# Reading the interface of a minibinder against a sweet flag helical protein

The target is the bifunctional inhibitor/plant lipid transfer protein/seed storage helical domain-containing protein of Acorus calamus, and the binder is a 93-residue helical miniprotein. None of these binders has been made or assayed, so all structures and outcomes are computed.

Target sequence: MGLLMALIWASTTTTTIKPVSAAFSCSDAVTALSPCGPFLITTGGVSAPTAECCRGAQSLEGMATTVQDRRALCECLKQTGPSFGVDPEKARQLPPLCKLSLNIPISPDVDCASIG

Starting binder: HHHFKEHFERVVLFYFRRLRRSEFLREKLGGERLDRLIAEGRRYFDRDVLRAYGSPEYFEELFESAEEVEEAAAQFILQFFIKLLREIEELEN

The binder lays its fifth helix across the target. Along it, A74 meets target I41, L78 and F81 meet target F84, I82 and L85 meet target V30, and E89 hydrogen-bonds to target C26 and S27. Binder R18, L19, S22 and F24 cover the target stretch from Q79 to F84.

Each design is compared with the reference, meaning the best design so far. Substituted positions always belong to the binder.

## I to A at position 77, K to F at position 83

Neither I77 nor K83 keeps steady contact with the target. The pair is predicted to be neutral. A77 now touches target F84 and F83 finds no partner, while binder Y15 and L19 lose contacts, so gains and losses may cancel. The starting design remains the reference.

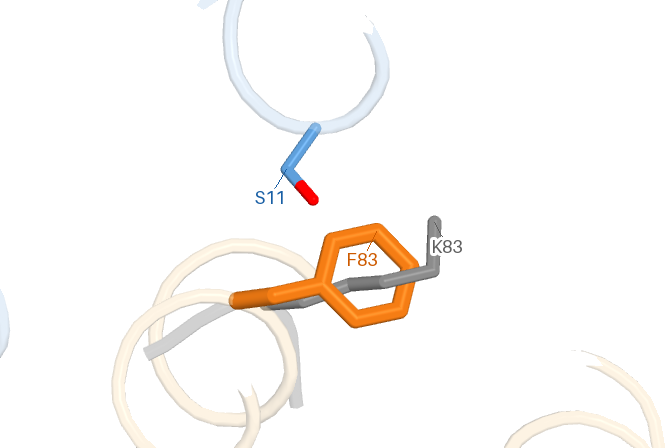
K to F at position 83 near target S11, with the old side chain gray, the new one orange and target residues blue. Throughout, dashed lines are the polar contacts of just the one model drawn; some don't hold up in repeat predictions, and the text doesn't count them.

## L to F at position 78, N to S at position 93

L78 rests on target S34 and F84, and the terminal N93 hydrogen-bonds to the backbone of target I17. This design ranks worse and is set aside. F78 additionally reaches target V30 and G37, but S93 loses the bond. Either that loss or crowding by the ring could be responsible.

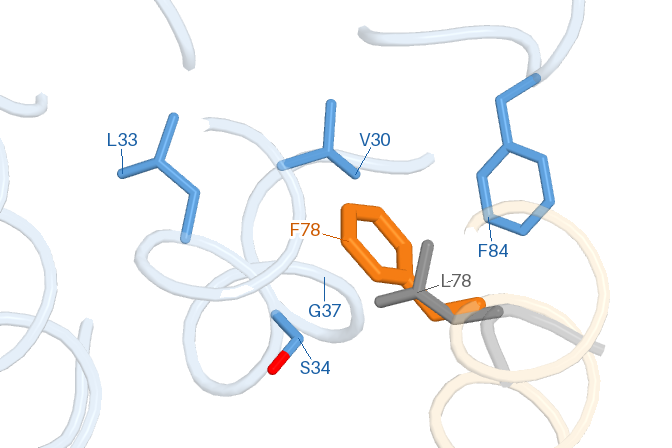
L to F at position 78, with target V30, S34, G37 and F84.

## Y to I at position 15, I to F at 82, L to N at 85

Y15 touches target I41, I82 covers target V30 and T31, and L85 sits among target C26, S27, V30 and T80. Predicted binding is much weaker, and no reliable pose emerges. Putting a polar amide into a hydrophobic contact is a plausible cause, though the other substitutions may contribute.

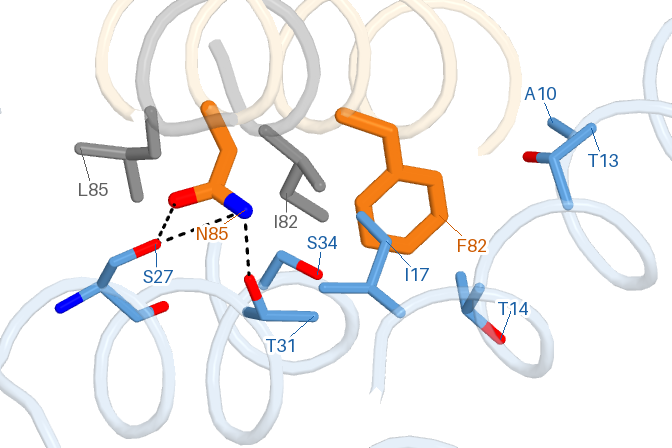
L to N at position 85 and I to F at 82, with target S27, T31 and S34.

## A to F at position 74, E to Y at position 89

A74 touches target I41, while E89 bonds to the target backbone at C26 and S27 and to the S27 side chain. The modelled interface deteriorates sharply. The binder shifts, with F74 spreading over target G37, P38, I41 and F84, and Y89 merely leaning on target S25. The lost hydrogen bonds, the bulky ring at 74, or both may explain it.

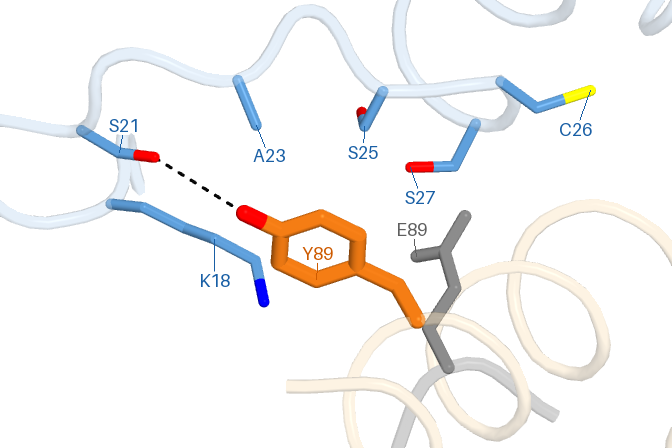
E to Y at position 89, with target S25, C26 and S27.

## V to L at position 49, Y to W at 53, F to I at 81

V49 has no steady partner, Y53 touches target L3, and F81 spans target T80, S83 and F84. Together the substitutions are predicted to be highly damaging. L49 and W53 add no partners, I81 keeps only target F84, and binder R18, S22 and F24 lose packing nearby. The ring at 81 probably supports this whole patch.

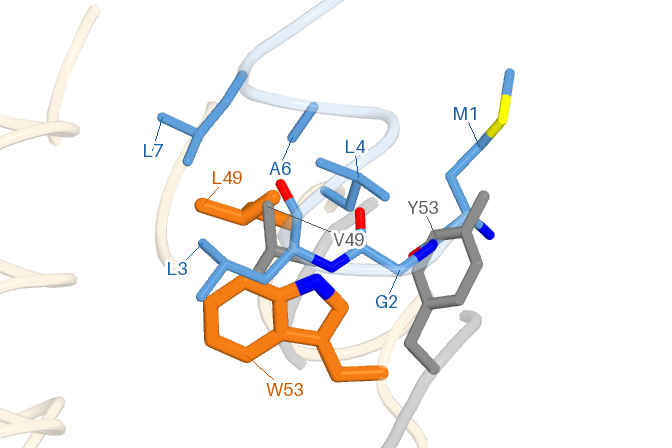
Y to W at position 53 and V to L at 49, with target L3, L4 and L7.

## E to L at position 67, F to N at 76, R to Q at 86

E67 touches target G45, R86 grazes target S27 and T31, and F76 has no lasting target contact. The design ranks far worse, without a dependable pose. Such sparse contacts hardly explain that, although losing F76 might disturb the binder's own packing.

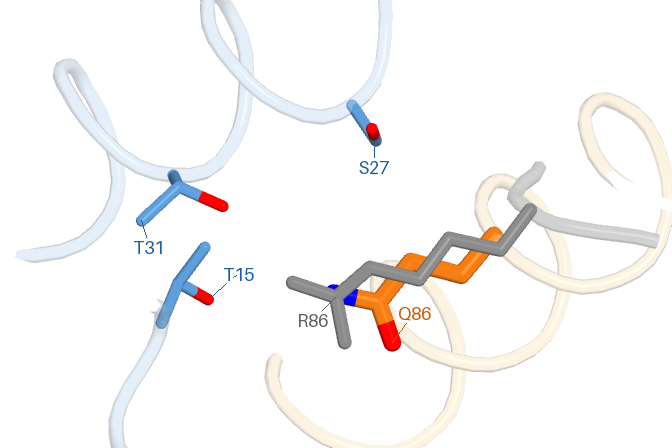
R to Q at position 86, with target S27 and T31.

## Q to H at position 75, L to R at position 85

Q75 bonds to the backbone of target S34 and touches target P38, while L85 lies against target V30 and T80. The prediction is strongly deleterious, leaving the binder's placement uncertain. A long, charged arginine likely suits the leucine's site poorly, but the change at 75 may also matter.

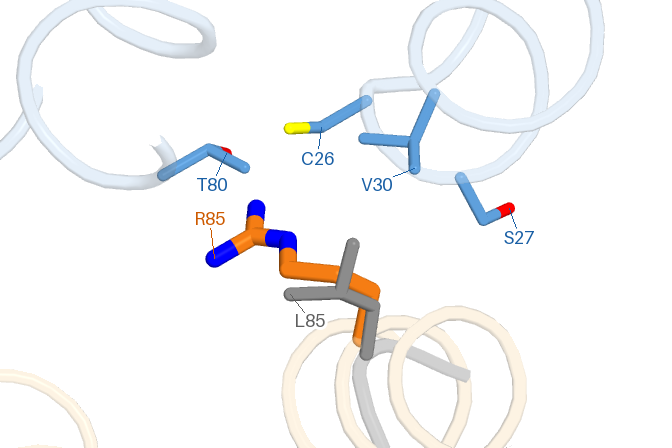
L to R at position 85, with target C26, S27, V30 and T80.

## L to Q at position 85, E to D at position 90

L85 contacts target C26, S27, V30 and T80, whereas E90 has no steady partner. Predicted binding is far weaker. Q85 lets go of target V30 and T80, binder F81 loses target S83, and D90 stays unengaged. With N, R and Q all appearing in much poorer designs, position 85 seems to need a hydrophobic side chain.

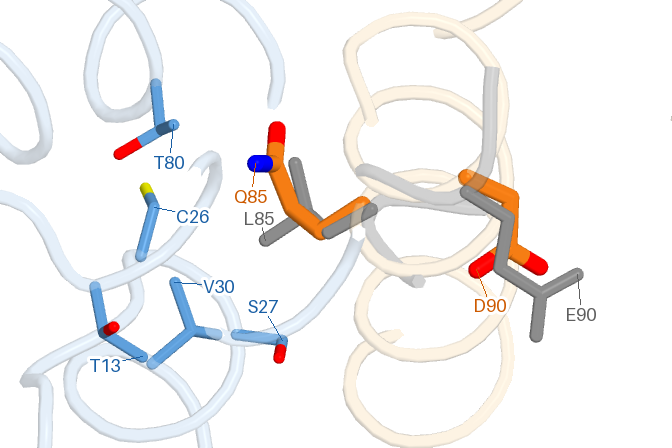
L to Q at position 85 and E to D at 90, with target C26, S27, V30 and T80.

## F to Y at position 8, D to N at position 48

Both F8 and D48 lack steady target contacts. These conservative substitutions are predicted to be tolerated. Neither new residue engages the target, and although binder Y15 gains a hydrogen bond to target T43, the reference stays unchanged.

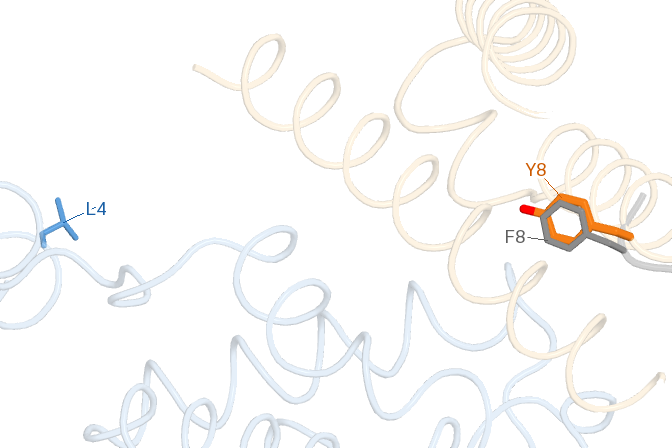
F to Y at position 8, near target L4.

## R to F at position 18, E to Q at position 67

R18 lies along target S83 and F84 and bonds to the backbone of target P82 and S83, while E67 touches target G45. The modelled interface deteriorates. F18 extends to target G85 and Q67 to target V46, but phenylalanine cannot donate side-chain hydrogen bonds. This helix end may prefer a flexible polar neighbour to a ring.

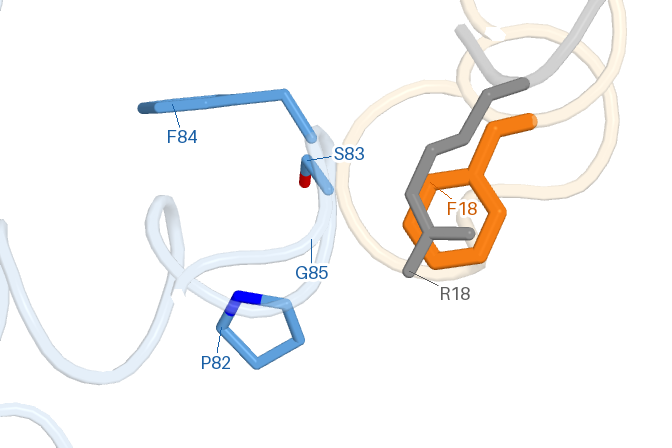
R to F at position 18, with target P82, S83, F84 and G85.

## L to Y at position 19, F to Q at position 24

L19 touches target S83, and F24 covers target Q79 and T80. The result ranks worse. Y19 adds target F84, Q24 bonds to target S83 and binder R86 to target T31. However, the packing of F24 disappears and binder R18 and S22 lose theirs, which the new bonds apparently cannot offset.

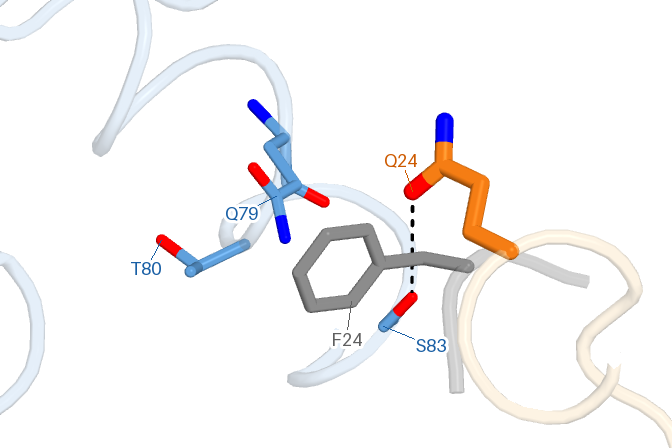
F to Q at position 24, with target Q79, T80 and S83.

## L to V at position 62, L to K at 78, Q to E at 79

L62 makes no steady contact, L78 rests on target S34 and F84, and binder Q79 only brushes target S34. The combination is predicted to be severely damaging, and no credible pose remains. Burying a lysine charge beside target F84 is the likeliest problem, though it is not tested alone.

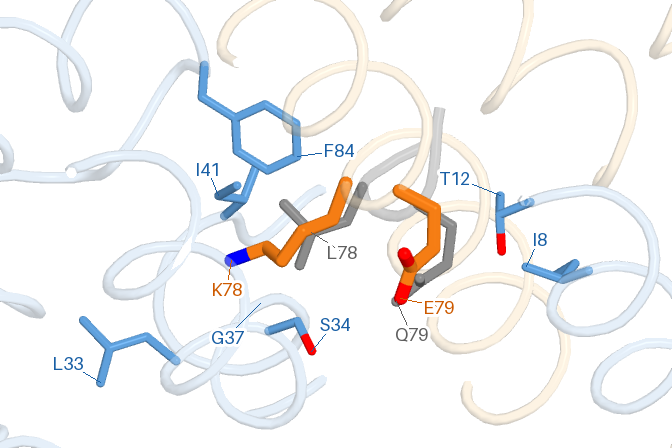
L to K at position 78 and Q to E at 79, with target S34, G37 and F84.

## R to Y at position 18, Y to M at 53, E to L at 71

R18 bonds to the backbone of target P82 and S83, Y53 touches target L3, and E71 meets target P38 and V46. Predicted binding is much weaker. The pose moves, M53 switches to target L4, and L71 keeps the same partners. Y18 packs like the earlier phenylalanine, again without the bonds, hinting that rings suit this position poorly.

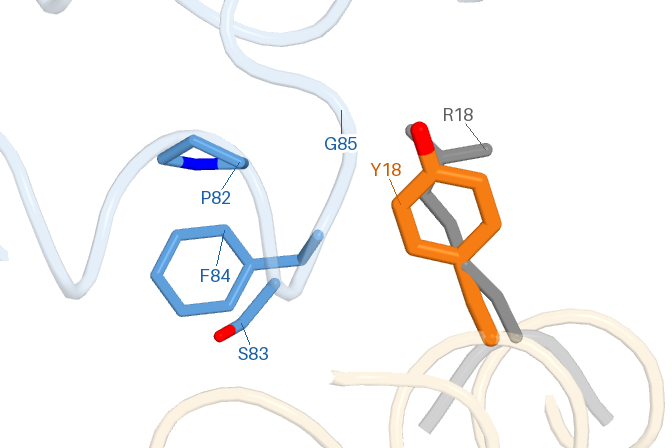
R to Y at position 18, with target P82, S83, F84 and G85.

## E to R at position 70, A to I at position 74

E70 has no steady partner, and A74 reaches only target I41. The modelled interface improves, making this the new reference. I74 covers target G37, P38 and I41, R70 grazes target T42 and T43, and binder L19 gains target F84. Isoleucine probably fills space that alanine leaves empty, with less bulk than phenylalanine, though R70 may share the credit.

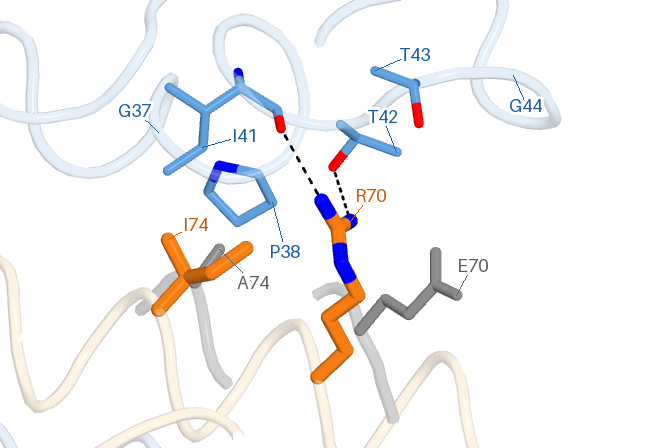
A to I at position 74 and E to R at 70, with target G37, P38, I41, T42 and T43.

## F to L at position 59, K to T at 83, E to L at 89

In the new reference, F59 has no steady contact, K83 touches target W9, and E89 bonds to target C26 and S27. This design ranks far worse. L59 and T83 hold nothing, and L89 scarcely reaches target S25. As with tyrosine, the bonds at 89 vanish, suggesting that a carboxylate is valuable beside these backbone NH groups.

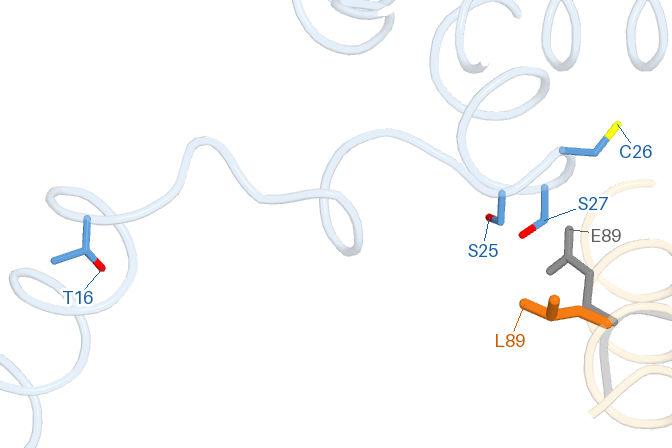
E to L at position 89, with target S25, C26 and S27.

## F to L at position 24, E to D at 71, I to Q at 82

F24 covers target Q79 and T80, E71 touches target P38, and I82 sits on target V30 and T31. The set is predicted to be strongly deleterious. L24 and D71 retain their partners, but Q82 only skims the surface and binder L19 loses target S83. Poorer hydrophobic cover of target V30 is a reasonable explanation.

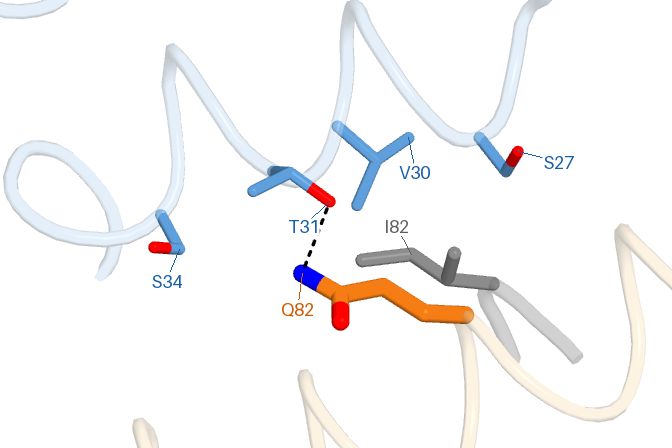
I to Q at position 82, with target S27, V30, T31 and S34.

## Y to R at position 44, E to H at position 71

Y44 leans on target W9, and E71 on target P38. Predicted binding is essentially unchanged, so the reference stands. In a shifted pose, R44 loses the tryptophan, while H71 adds target V46 and a bond to the backbone of target G44. These peripheral effects may balance out.

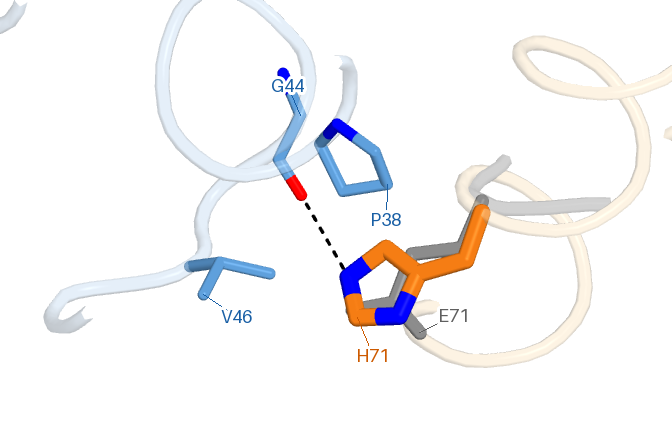
E to H at position 71, with target P38, G44 and V46.

## Y to Q at position 15, R to L at 42, I to A at 77

Y15 now rests on target F84, I77 just brushes it, and R42 has no steady partner. The substitutions are predicted to be beneficial, and this becomes the reference. Q15 touches target F84 and bonds to its backbone, A77 and binder I74 pack against it too, and L42 stays unengaged. Binder R70 gains a bond to the backbone of target P38, while binder R18 gives up its backbone bonds.

Smaller side chains may let target F84 nestle closer. A77 also appears in an earlier neutral design, so it may not suffice alone.

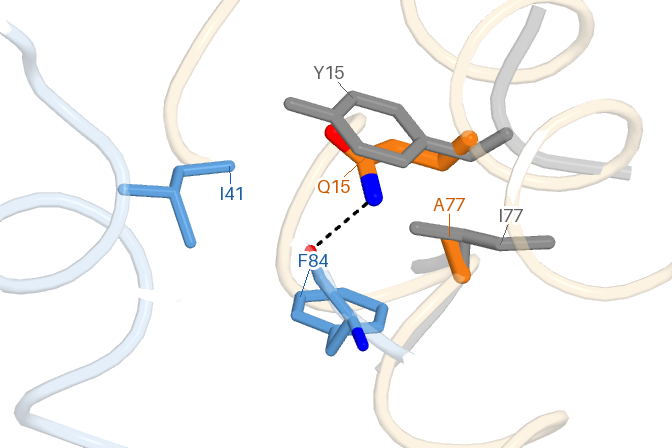
Y to Q at position 15 and I to A at 77, with target I41 and F84.

## L to R at position 19, L to E at position 62

L19 lightly touches target S83 and F84, and L62 has no steady contact. The modelled interface deteriorates greatly. R19 bonds to the backbone of target S83 and E62 to that of target G2, but binder Q15, R70 and I74 lose their recently gained contacts. The new charges probably unsettle the fit around target F84.

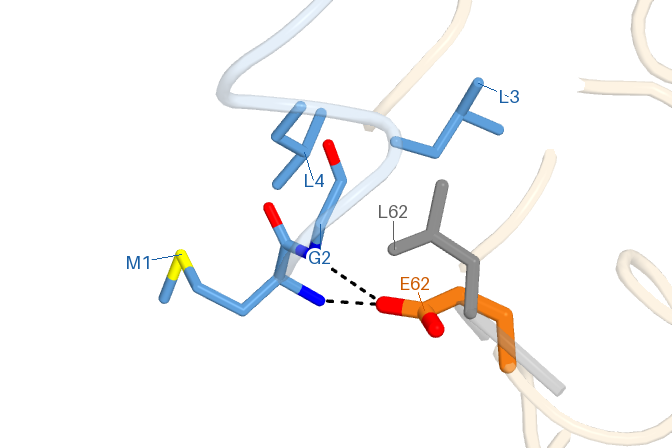
L to E at position 62, with target M1, G2, L3 and L4.

## What the predictions favor

The best design overall carries Q15, L42, R70, I74 and A77. It ranks far better than the start, and its interface is predicted with confidence.

Final binder: HHHFKEHFERVVLFQFRRLRRSEFLREKLGGERLDRLIAEGLRYFDRDVLRAYGSPEYFEELFESAEEVREAAIQFALQFFIKLLREIEELEN

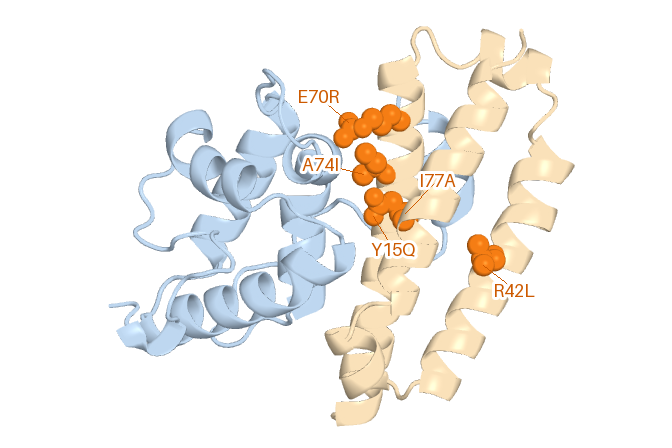
The final complex, with the target pale blue, the binder pale orange and side chains that differ from the start as orange spheres.

The predictions favor a hydrophobic stripe along the binder's fifth helix: isoleucine at 74 over target G37, P38 and I41, leucine at 78 and phenylalanine at 81 against target F84, and isoleucine at 82 and leucine at 85 over target V30. A small residue at 77 appears to leave room for target F84.

Around that stripe, they favor polar groups that meet the target backbone: binder E89 at target C26 and S27, Q75 at target S34, R70 at target P38, and Q15 at target F84. Binder R18, S22 and F24 complete the rim.

They disfavor polar or charged residues at 78, 82 and 85, rings at 18, larger residues at 19, and losing the carboxylate at 89. Since every substitution comes with others, these preferences are inferences, best supported where they recur, as at 85 and 89.